# Editing a nanobody against a Stappiaceae YtkA-like domain-containing protein

Target, the YtkA-like domain-containing protein: MTGNIAKAICFVAVTPFLSAAPAFADCGDETGLLIKGDTAVLHATPPPSALEVGEPFALTLEICEAAAGMEVIRLNARMPAHGHGMNYEPELSRLDDGRYLAEGMLLHMPGEWEFVVDVRSSDQSERLTAAVDLKP

Starting nanobody, numbered sequentially along the chain: QGQLVESGGGLVQPGGSLRLSCADAGDISKNNVKAWYRQAPGKERELVARIYTKTVAKYADFVKGRFTISRDNAKSTLYLQMNSLKPEDTAMYYCARIDYSFTGPNKYYWGQGTRVTVSA

Predicted starting complex, target first:
């Protein structure tokens, strides 16, 4: 359960089993992938099941840190070693709570993939990437 | 390895400055965040600051403006510059690294701490 938390405490430097995780928890405190850039940081939550070659899945994206007004405008995936990716755009939509949903993600080969996210505000834009390894 | 080692703590007068360092020889994951926490006597451990990249960091409300977190990825070292120190900043300061593995649970790594005492 815990995976976190020195508790009781002063004595403490010691143990990870203390109560509720400290509020490290602004963004992605249990699982997932950070997608980090020079001006923005996002977190991607995978589906509850394992990623499998050839199986469609969705990603939920959250902006952890960014300039005011920053928006996700594109998400895709590519294989750097092969020079190509999914050959189509997944369906990207914004949810009522400000998160984003990317649907129809499909990684058709095992190996090293790279999620690629483009973000933009009125003053700046950035492409962020994060690697993920997909097992056969 | 996951051993983090803090240094730079000490005794300082109110209004003074200290620079904490954290060597993180086990930092081999590309998908992590690093942070400083502190724990004063009789209190719960609390976040001071965290840093995602060289340029993207977040601070607890109580330390904004006085402390600056930074990281040197080439040296695998995390820093906390603490200025305008107050007696209430007296605590044991810990560095931490949180590794993300996408579908697995996050892994947390902690240092042993360095003591900061701010008193007249």
């Amino acid at each position: 359960m815990t995976g976190n938390i020195a508790k009781a405490i002063c004595f403490v430097a010691v143990t990870p089993f203390l109560s509720a995780a400290p509020a490290f928890a602004d963004c992605g405190d249990e699982t997932g992938l950070l997608i980090k850039g020079d001006t923005a940081v996002l977190h991607a939550t995978p589906p509850p099941s394992a990623l499998e070659v050839g199986e469609p899945f969705a990603l939920t994206l959250e902006i952890c840190e960014a300039a005011a007004g920053m928006e996700v405008i594109r998400l895709n995936a590519r294989m750097p070693a092969h020079g190509h990716g999914m050959n189509y755009e997944p369906e990207l939509s914004r949810l009522d709570d400000g998160r984003y949903l990317a649907e129809g993600m499909l990684l058709h080969m095992p190996g090293e993939w790279e999620f690629v996210v483009d973000v933009r505000s009125s003053d700046q834009s950035e492409r962020l990437t994060a690697a993920v390894d997909l097992k056969p | 390895q996951g051993q983090l080692v803090e240094s730079g703590g000490g005794l300082v007068q109110p209004g003074g400055s200290l620079r904490l360092s954290c060597a993180d020889a086990g930092d081999i994951s590309k998908n992590n965040v690093k942070a400083w926490y502190r724990q004063a006597p009789g209190k719960e451990r609390e976040l001071v600051a965290r840093i995602y990249t060289k340029t993207v960091a977040k601070y607890a409300d109580f330390v904004k403006g006085r402390f600056t977190i930074s990281r040197d990825n080439a040296k695998s070292t995390l820093y906390l510059q603490m200025n305008s120190l107050k007696p209430e900043d007296t605590a044991m300061y810990y560095c931490a690294r949180i590794d993300y593995s996408f579908t697995g649970p996050n892994k947390y790594y902690w240092g042993q701490g360095t003591r900061v005492t701010v008193s007249a």

All structures and effects described here come from computer predictions, not measurements.

## CDR1 and the base of CDR3

Following Asn32Pro, the binder is predicted to bind far more weakly than the starting design. Asn32, in CDR1, makes a backbone hydrogen bond to target Lys36, and the mutant cannot be placed reliably on the target. Proline restricts the backbone, so it may distort this stretch of the loop.

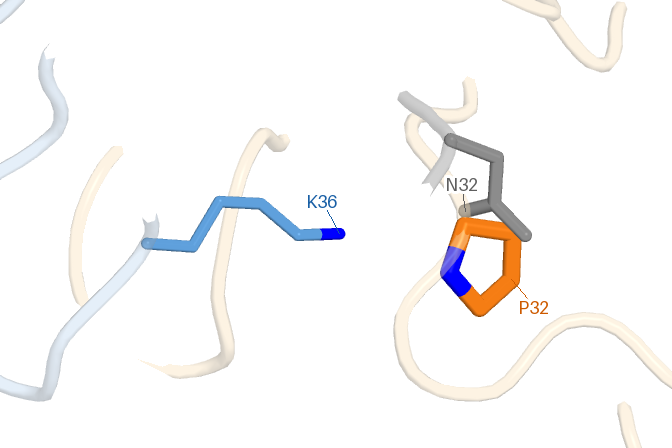
Asn32Pro overlaid on the earlier pose near target Lys36, with the old side chain gray, the new one orange and the target blue. In every panel, a dashed line is a polar contact in that particular model; the text follows the consensus of the predictions, so the two can differ.

Tyr108Ile, in CDR3, is expected to make a much worse binder. Tyrosine donates a hydrogen bond to the backbone of target Asp29, whereas isoleucine finds no lasting contact. Binder Ser101 gains a backbone bond, but Tyr100, Phe102 and Thr103 each lose contact with part of the target, suggesting that the branched side chain shifts the loop.

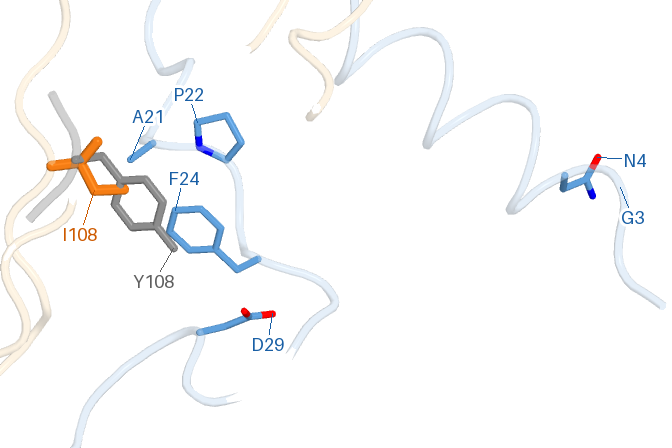
Tyr108Ile with nearby target residues, including Pro22, Phe24 and Asp29.

## The CDR3 tip and CDR2

The Phe102Leu mutant's modelled binding falls far below the running best, still the starting design. Phe102 sits among target Leu33, Pro46, Leu51, Leu59, Phe115 and Val132, while its backbone bonds to target Thr31 and Gly32. Leucine yields no dependable complex. Though hydrophobic, it probably lacks the size and flat shape to fill this pocket.

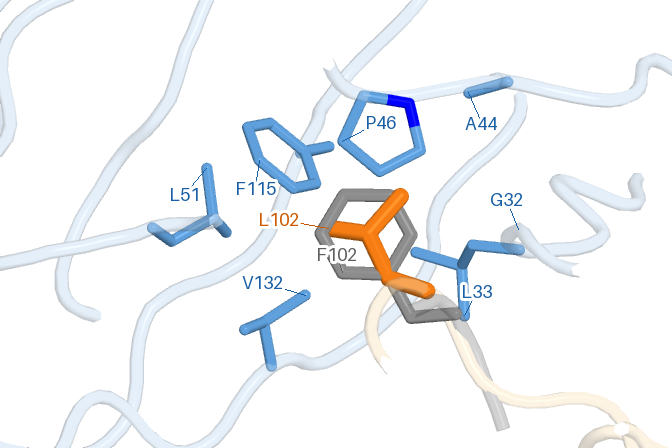
Phe102Leu among target Leu33, Pro46, Leu51, Phe115 and Val132.

Following Thr55Asn and Phe102Tyr together, predicted binding is far weaker. Binder Thr55, in CDR2, originally bonds to the backbone of target Asp38; the mutant's placement is too uncertain to read new contacts. Burying a tyrosine hydroxyl in the nonpolar pocket could be costly, but the two edits cannot be separated here.

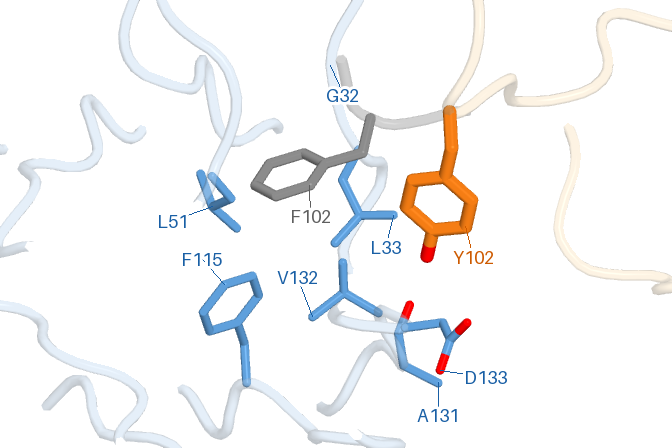
Phe102Tyr overlaid on the earlier pose, near target Leu33, Leu51, Phe115 and Val132.

Arg50Met gives what is computed to be a much worse binder. This CDR2 arginine lies against target Asp26 and forms a salt bridge with it. Methionine is long but uncharged, and no convincing binding mode emerges, which suggests that the charge pairing matters.

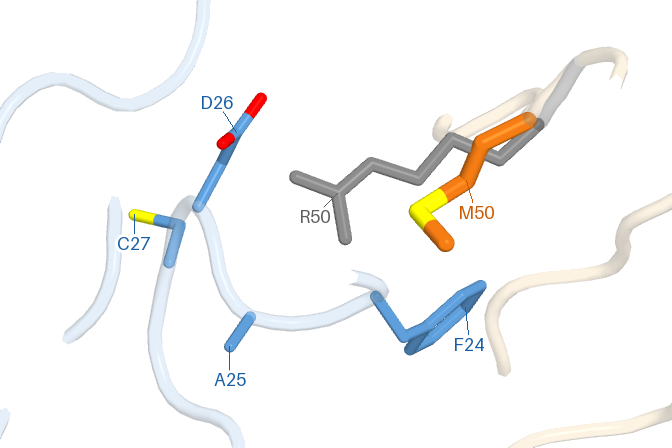
Arg50Met overlaid on the earlier pose, beside target Phe24, Ala25, Asp26 and Cys27.

## The edge of CDR1

The Lys30Glu mutant underperforms the running best in predicted binding. Both side chains only graze target Lys36, so reversing the charge creates no salt bridge. In CDR3, Ser101 gains a backbone bond to target Gly32, while contacts with target Thr31 and Pro46 disappear. The local contacts do not explain the decline.

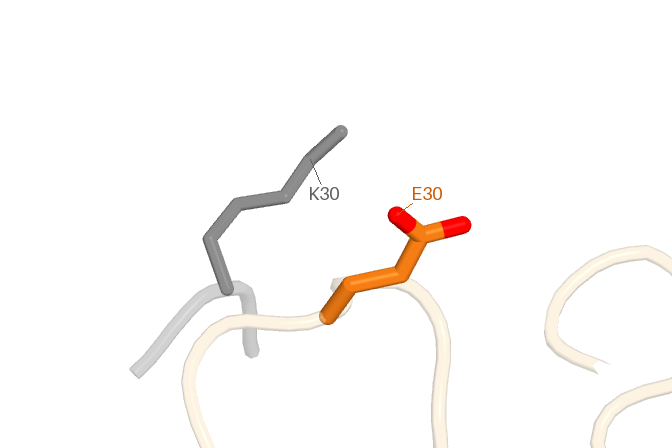
Lys30Glu with the old binder overlaid on the new pose and no target residue near enough to draw.

## Around target Phe24

Following Ile98Leu and Tyr108Ser, both in CDR3, the binder is predicted to bind more strongly. Ile98 has no stable target contact, but Leu98 rests against target Phe24, as binder Ala96 now does. Ser108 gives up the bond to target Asp29. Elsewhere, binder Lys30 gains a backbone bond to target Lys36 and binder Tyr100 reaches target Leu33, while binder Lys58 stops packing against target Glu65.

Leucine's different branching and serine's small size may together accommodate the Phe24 ring, though neither edit is tested alone. Both are carried forward in the new running best.

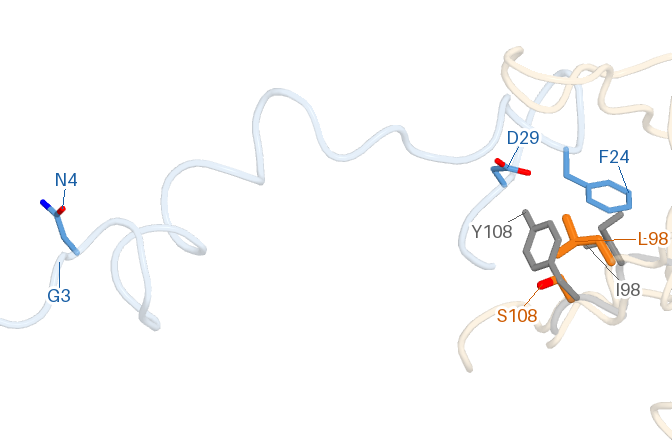
Ile98Leu and Tyr108Ser with target Gly3, Asn4, Phe24 and Asp29.

Ala35Glu with Ala96Asp is expected to make a far worse binder. These alanines, in CDR1 and CDR3, both touch target Phe24, and the mutant has no trustworthy pose. Two larger, negatively charged side chains probably suit this close hydrophobic contact poorly, though their individual effects are unknown.

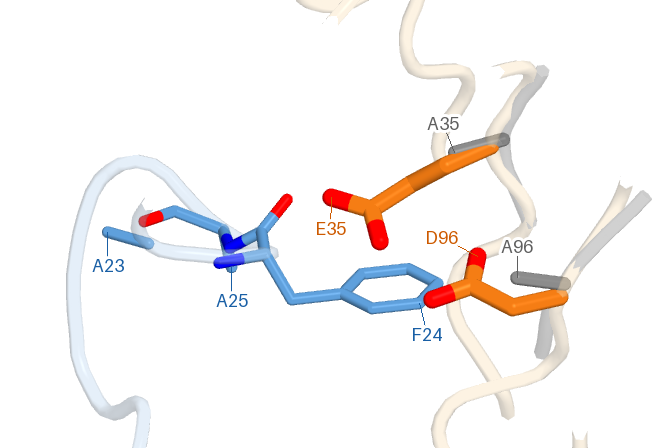
Ala35Glu and Ala96Asp overlaid on the earlier pose, by target Ala23, Phe24 and Ala25.

## The target's Leu33 strand and the loop before it

The mutant combining Asn31Phe and Pro105Ala trails the running best by a wide margin in modelled binding. Binder Asn31 lies against target Leu33 and Leu34 and bonds to the Leu34 backbone, while binder Pro105 only brushes target Glu30. No reliable complex is obtained. Phenylalanine cannot supply that side-chain bond and alanine may loosen CDR3, so either could contribute.

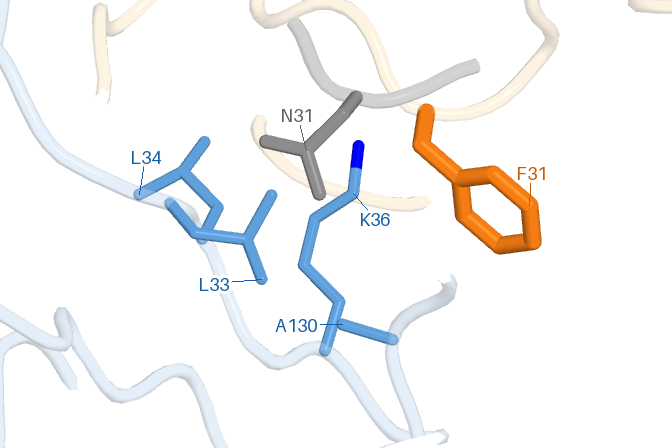
Asn31Phe overlaid on the earlier pose, near target Leu33, Leu34, Lys36 and Ala130.

Following Tyr100Met, computed binding is much weaker. Methionine keeps contact with target Gly28, Leu34 and His43, but loses tyrosine's packing against Gly32 and Leu33 and its hydrogen bonds to the Cys27 and Gly28 backbone. Binder Phe102 and Gly104 also lose backbone bonds to target Thr31. The rigid ring and its hydroxyl appear to hold CDR3 against this loop.

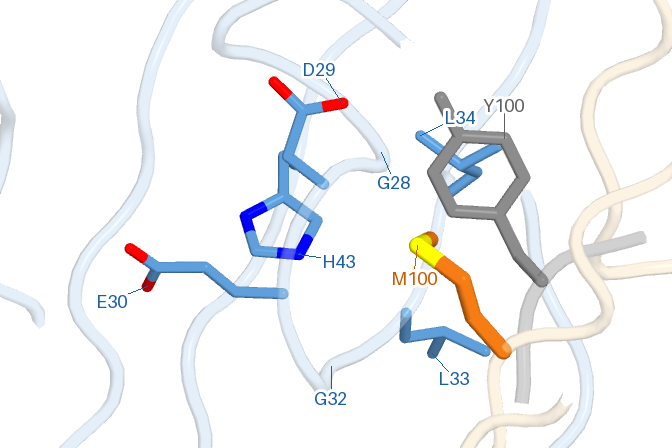
Tyr100Met among target Gly28, Gly32, Leu33, Leu34 and His43.

Asn31Asp with Asn106Ala is predicted to give a far worse binder. Asp31 trades its contacts with target Leu33 and Leu34 for a salt bridge to target Lys36. In CDR3, Asn106 bonds to the backbone of target Gly28, Asp29 and Glu30, a loop that alanine hardly reaches. The new charge pair apparently cannot offset the combined losses.

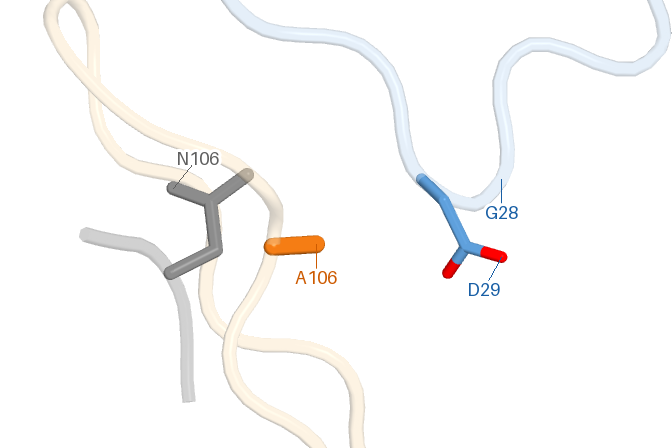
Asn106Ala by target Gly28 and Asp29, with the old binder overlaid on the new pose.

The Asn106Arg mutant outperforms the running best in predicted binding. Arginine keeps the backbone pairing with target Glu30 and bonds to the backbone of Cys27 and Gly28 instead of Gly28 and Asp29. Binder Val33 and Tyr52 gain packing against target Asp26, although binder Lys58 loses its salt bridge there. A long, positive hydrogen-bond donor plausibly suits this acidic loop, even without a salt bridge of its own. The edit is carried forward.

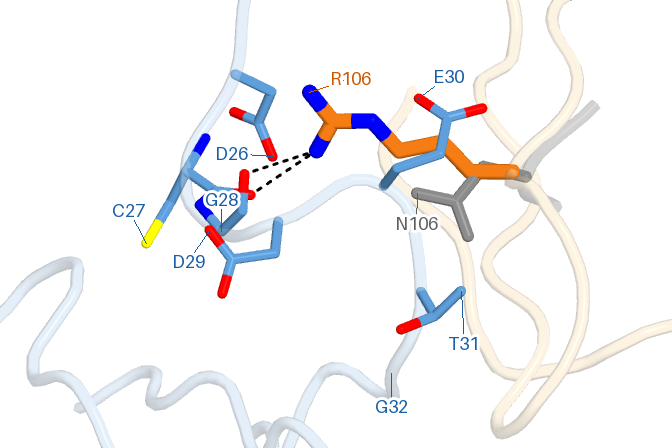
Asn106Arg along target residues Asp26 to Gly32.

## CDR2 and the target's Asp38 loop

Following Thr55His, the binder is predicted to bind about as strongly as before. Threonine's hydrogen bond to the backbone of target Asp38 gives way to a glancing contact, suggesting that this bond contributes little. The edit is not kept.

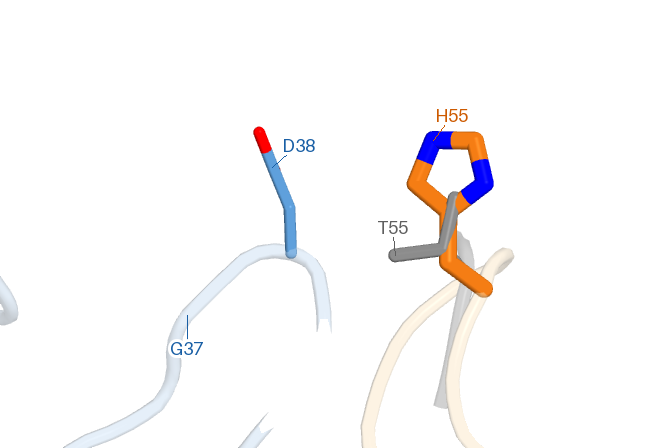
Thr55His beside target Gly37 and Asp38.

## Around target Leu33

Asn31Leu is expected to make a much worse binder. Leucine still touches target Leu33 but loses both the packing and the hydrogen bond at target Leu34. This single edit suggests that the position needs an amide to bond with the strand's backbone, despite its hydrophobic neighbours.

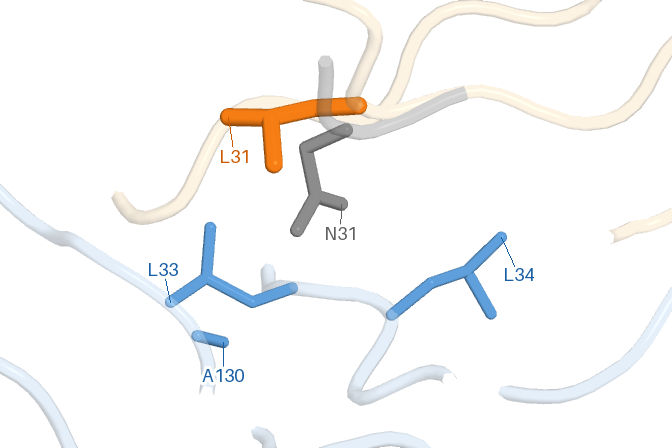
Asn31Leu with target Leu33, Leu34 and Ala130.

The Phe102Asn mutant's modelled binding falls far short of the running best, and its position on the target is unresolved. A small polar amide probably leaves empty much of the hydrophobic pocket that phenylalanine fills.

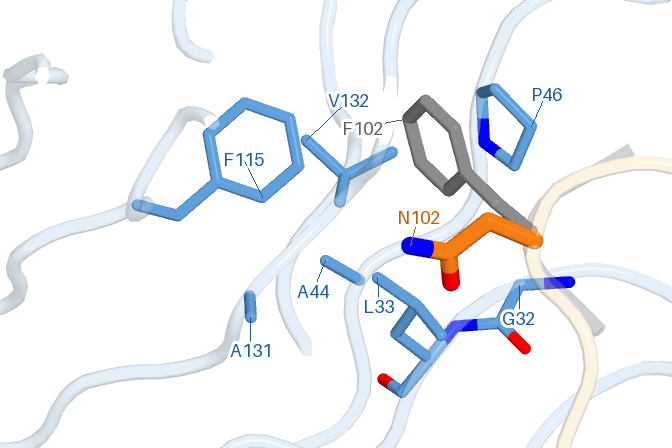
Phe102Asn overlaid on the earlier pose, near target Leu33, Pro46, Phe115 and Val132.

## The whole interface

The best design carries Ile98Leu, Asn106Arg and Tyr108Ser. It is predicted to bind far better than the start, with a confidently modelled interface.

Final sequence: QGQLVESGGGLVQPGGSLRLSCADAGDISKNNVKAWYRQAPGKERELVARIYTKTVAKYADFVKGRFTISRDNAKSTLYLQMNSLKPEDTAMYYCARLDYSFTGPRKSYWGQGTRVTVSA

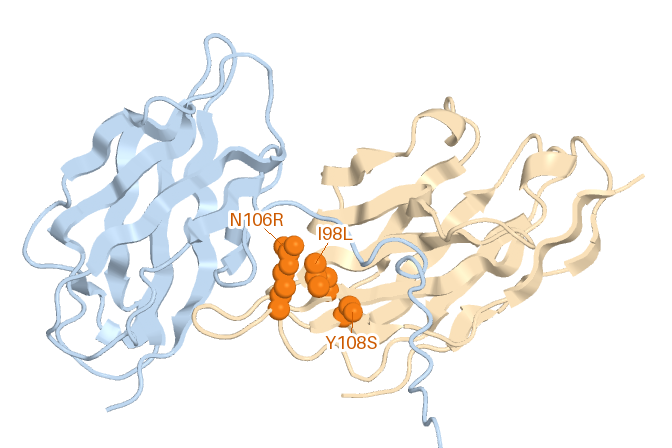
The final complex, with the target pale blue, the binder pale orange and the changed side chains as orange spheres.

The predictions favor a binder with two hydrophobic anchors. Binder Phe102 fills the pocket around target Leu33, Phe115 and Val132, where leucine and asparagine fare badly, as does tyrosine in a paired edit. Target Phe24 meets binder Ala35, Ala96, Leu98 and Ser108, along with Val33 and framework Tyr37 and Trp110. Here the favored combination is leucine at 98 with serine at 108, keeping both alanines small and uncharged.

Around these anchors, the predictions favor hydrogen-bond donors that reach the target's backbone: the binder's Asn31 amide, Tyr100 hydroxyl and Arg106 guanidinium. They also favor a positive charge at binder Arg50, which pairs with target Asp26 and Glu65 in the final model. Binder position 55 tolerates histidine. The changes to avoid in the binder are glutamate at 30, loss of the amide at 31, proline at 32, methionine at 50 or 100, isoleucine alone at 108, and a pair of acids facing target Phe24.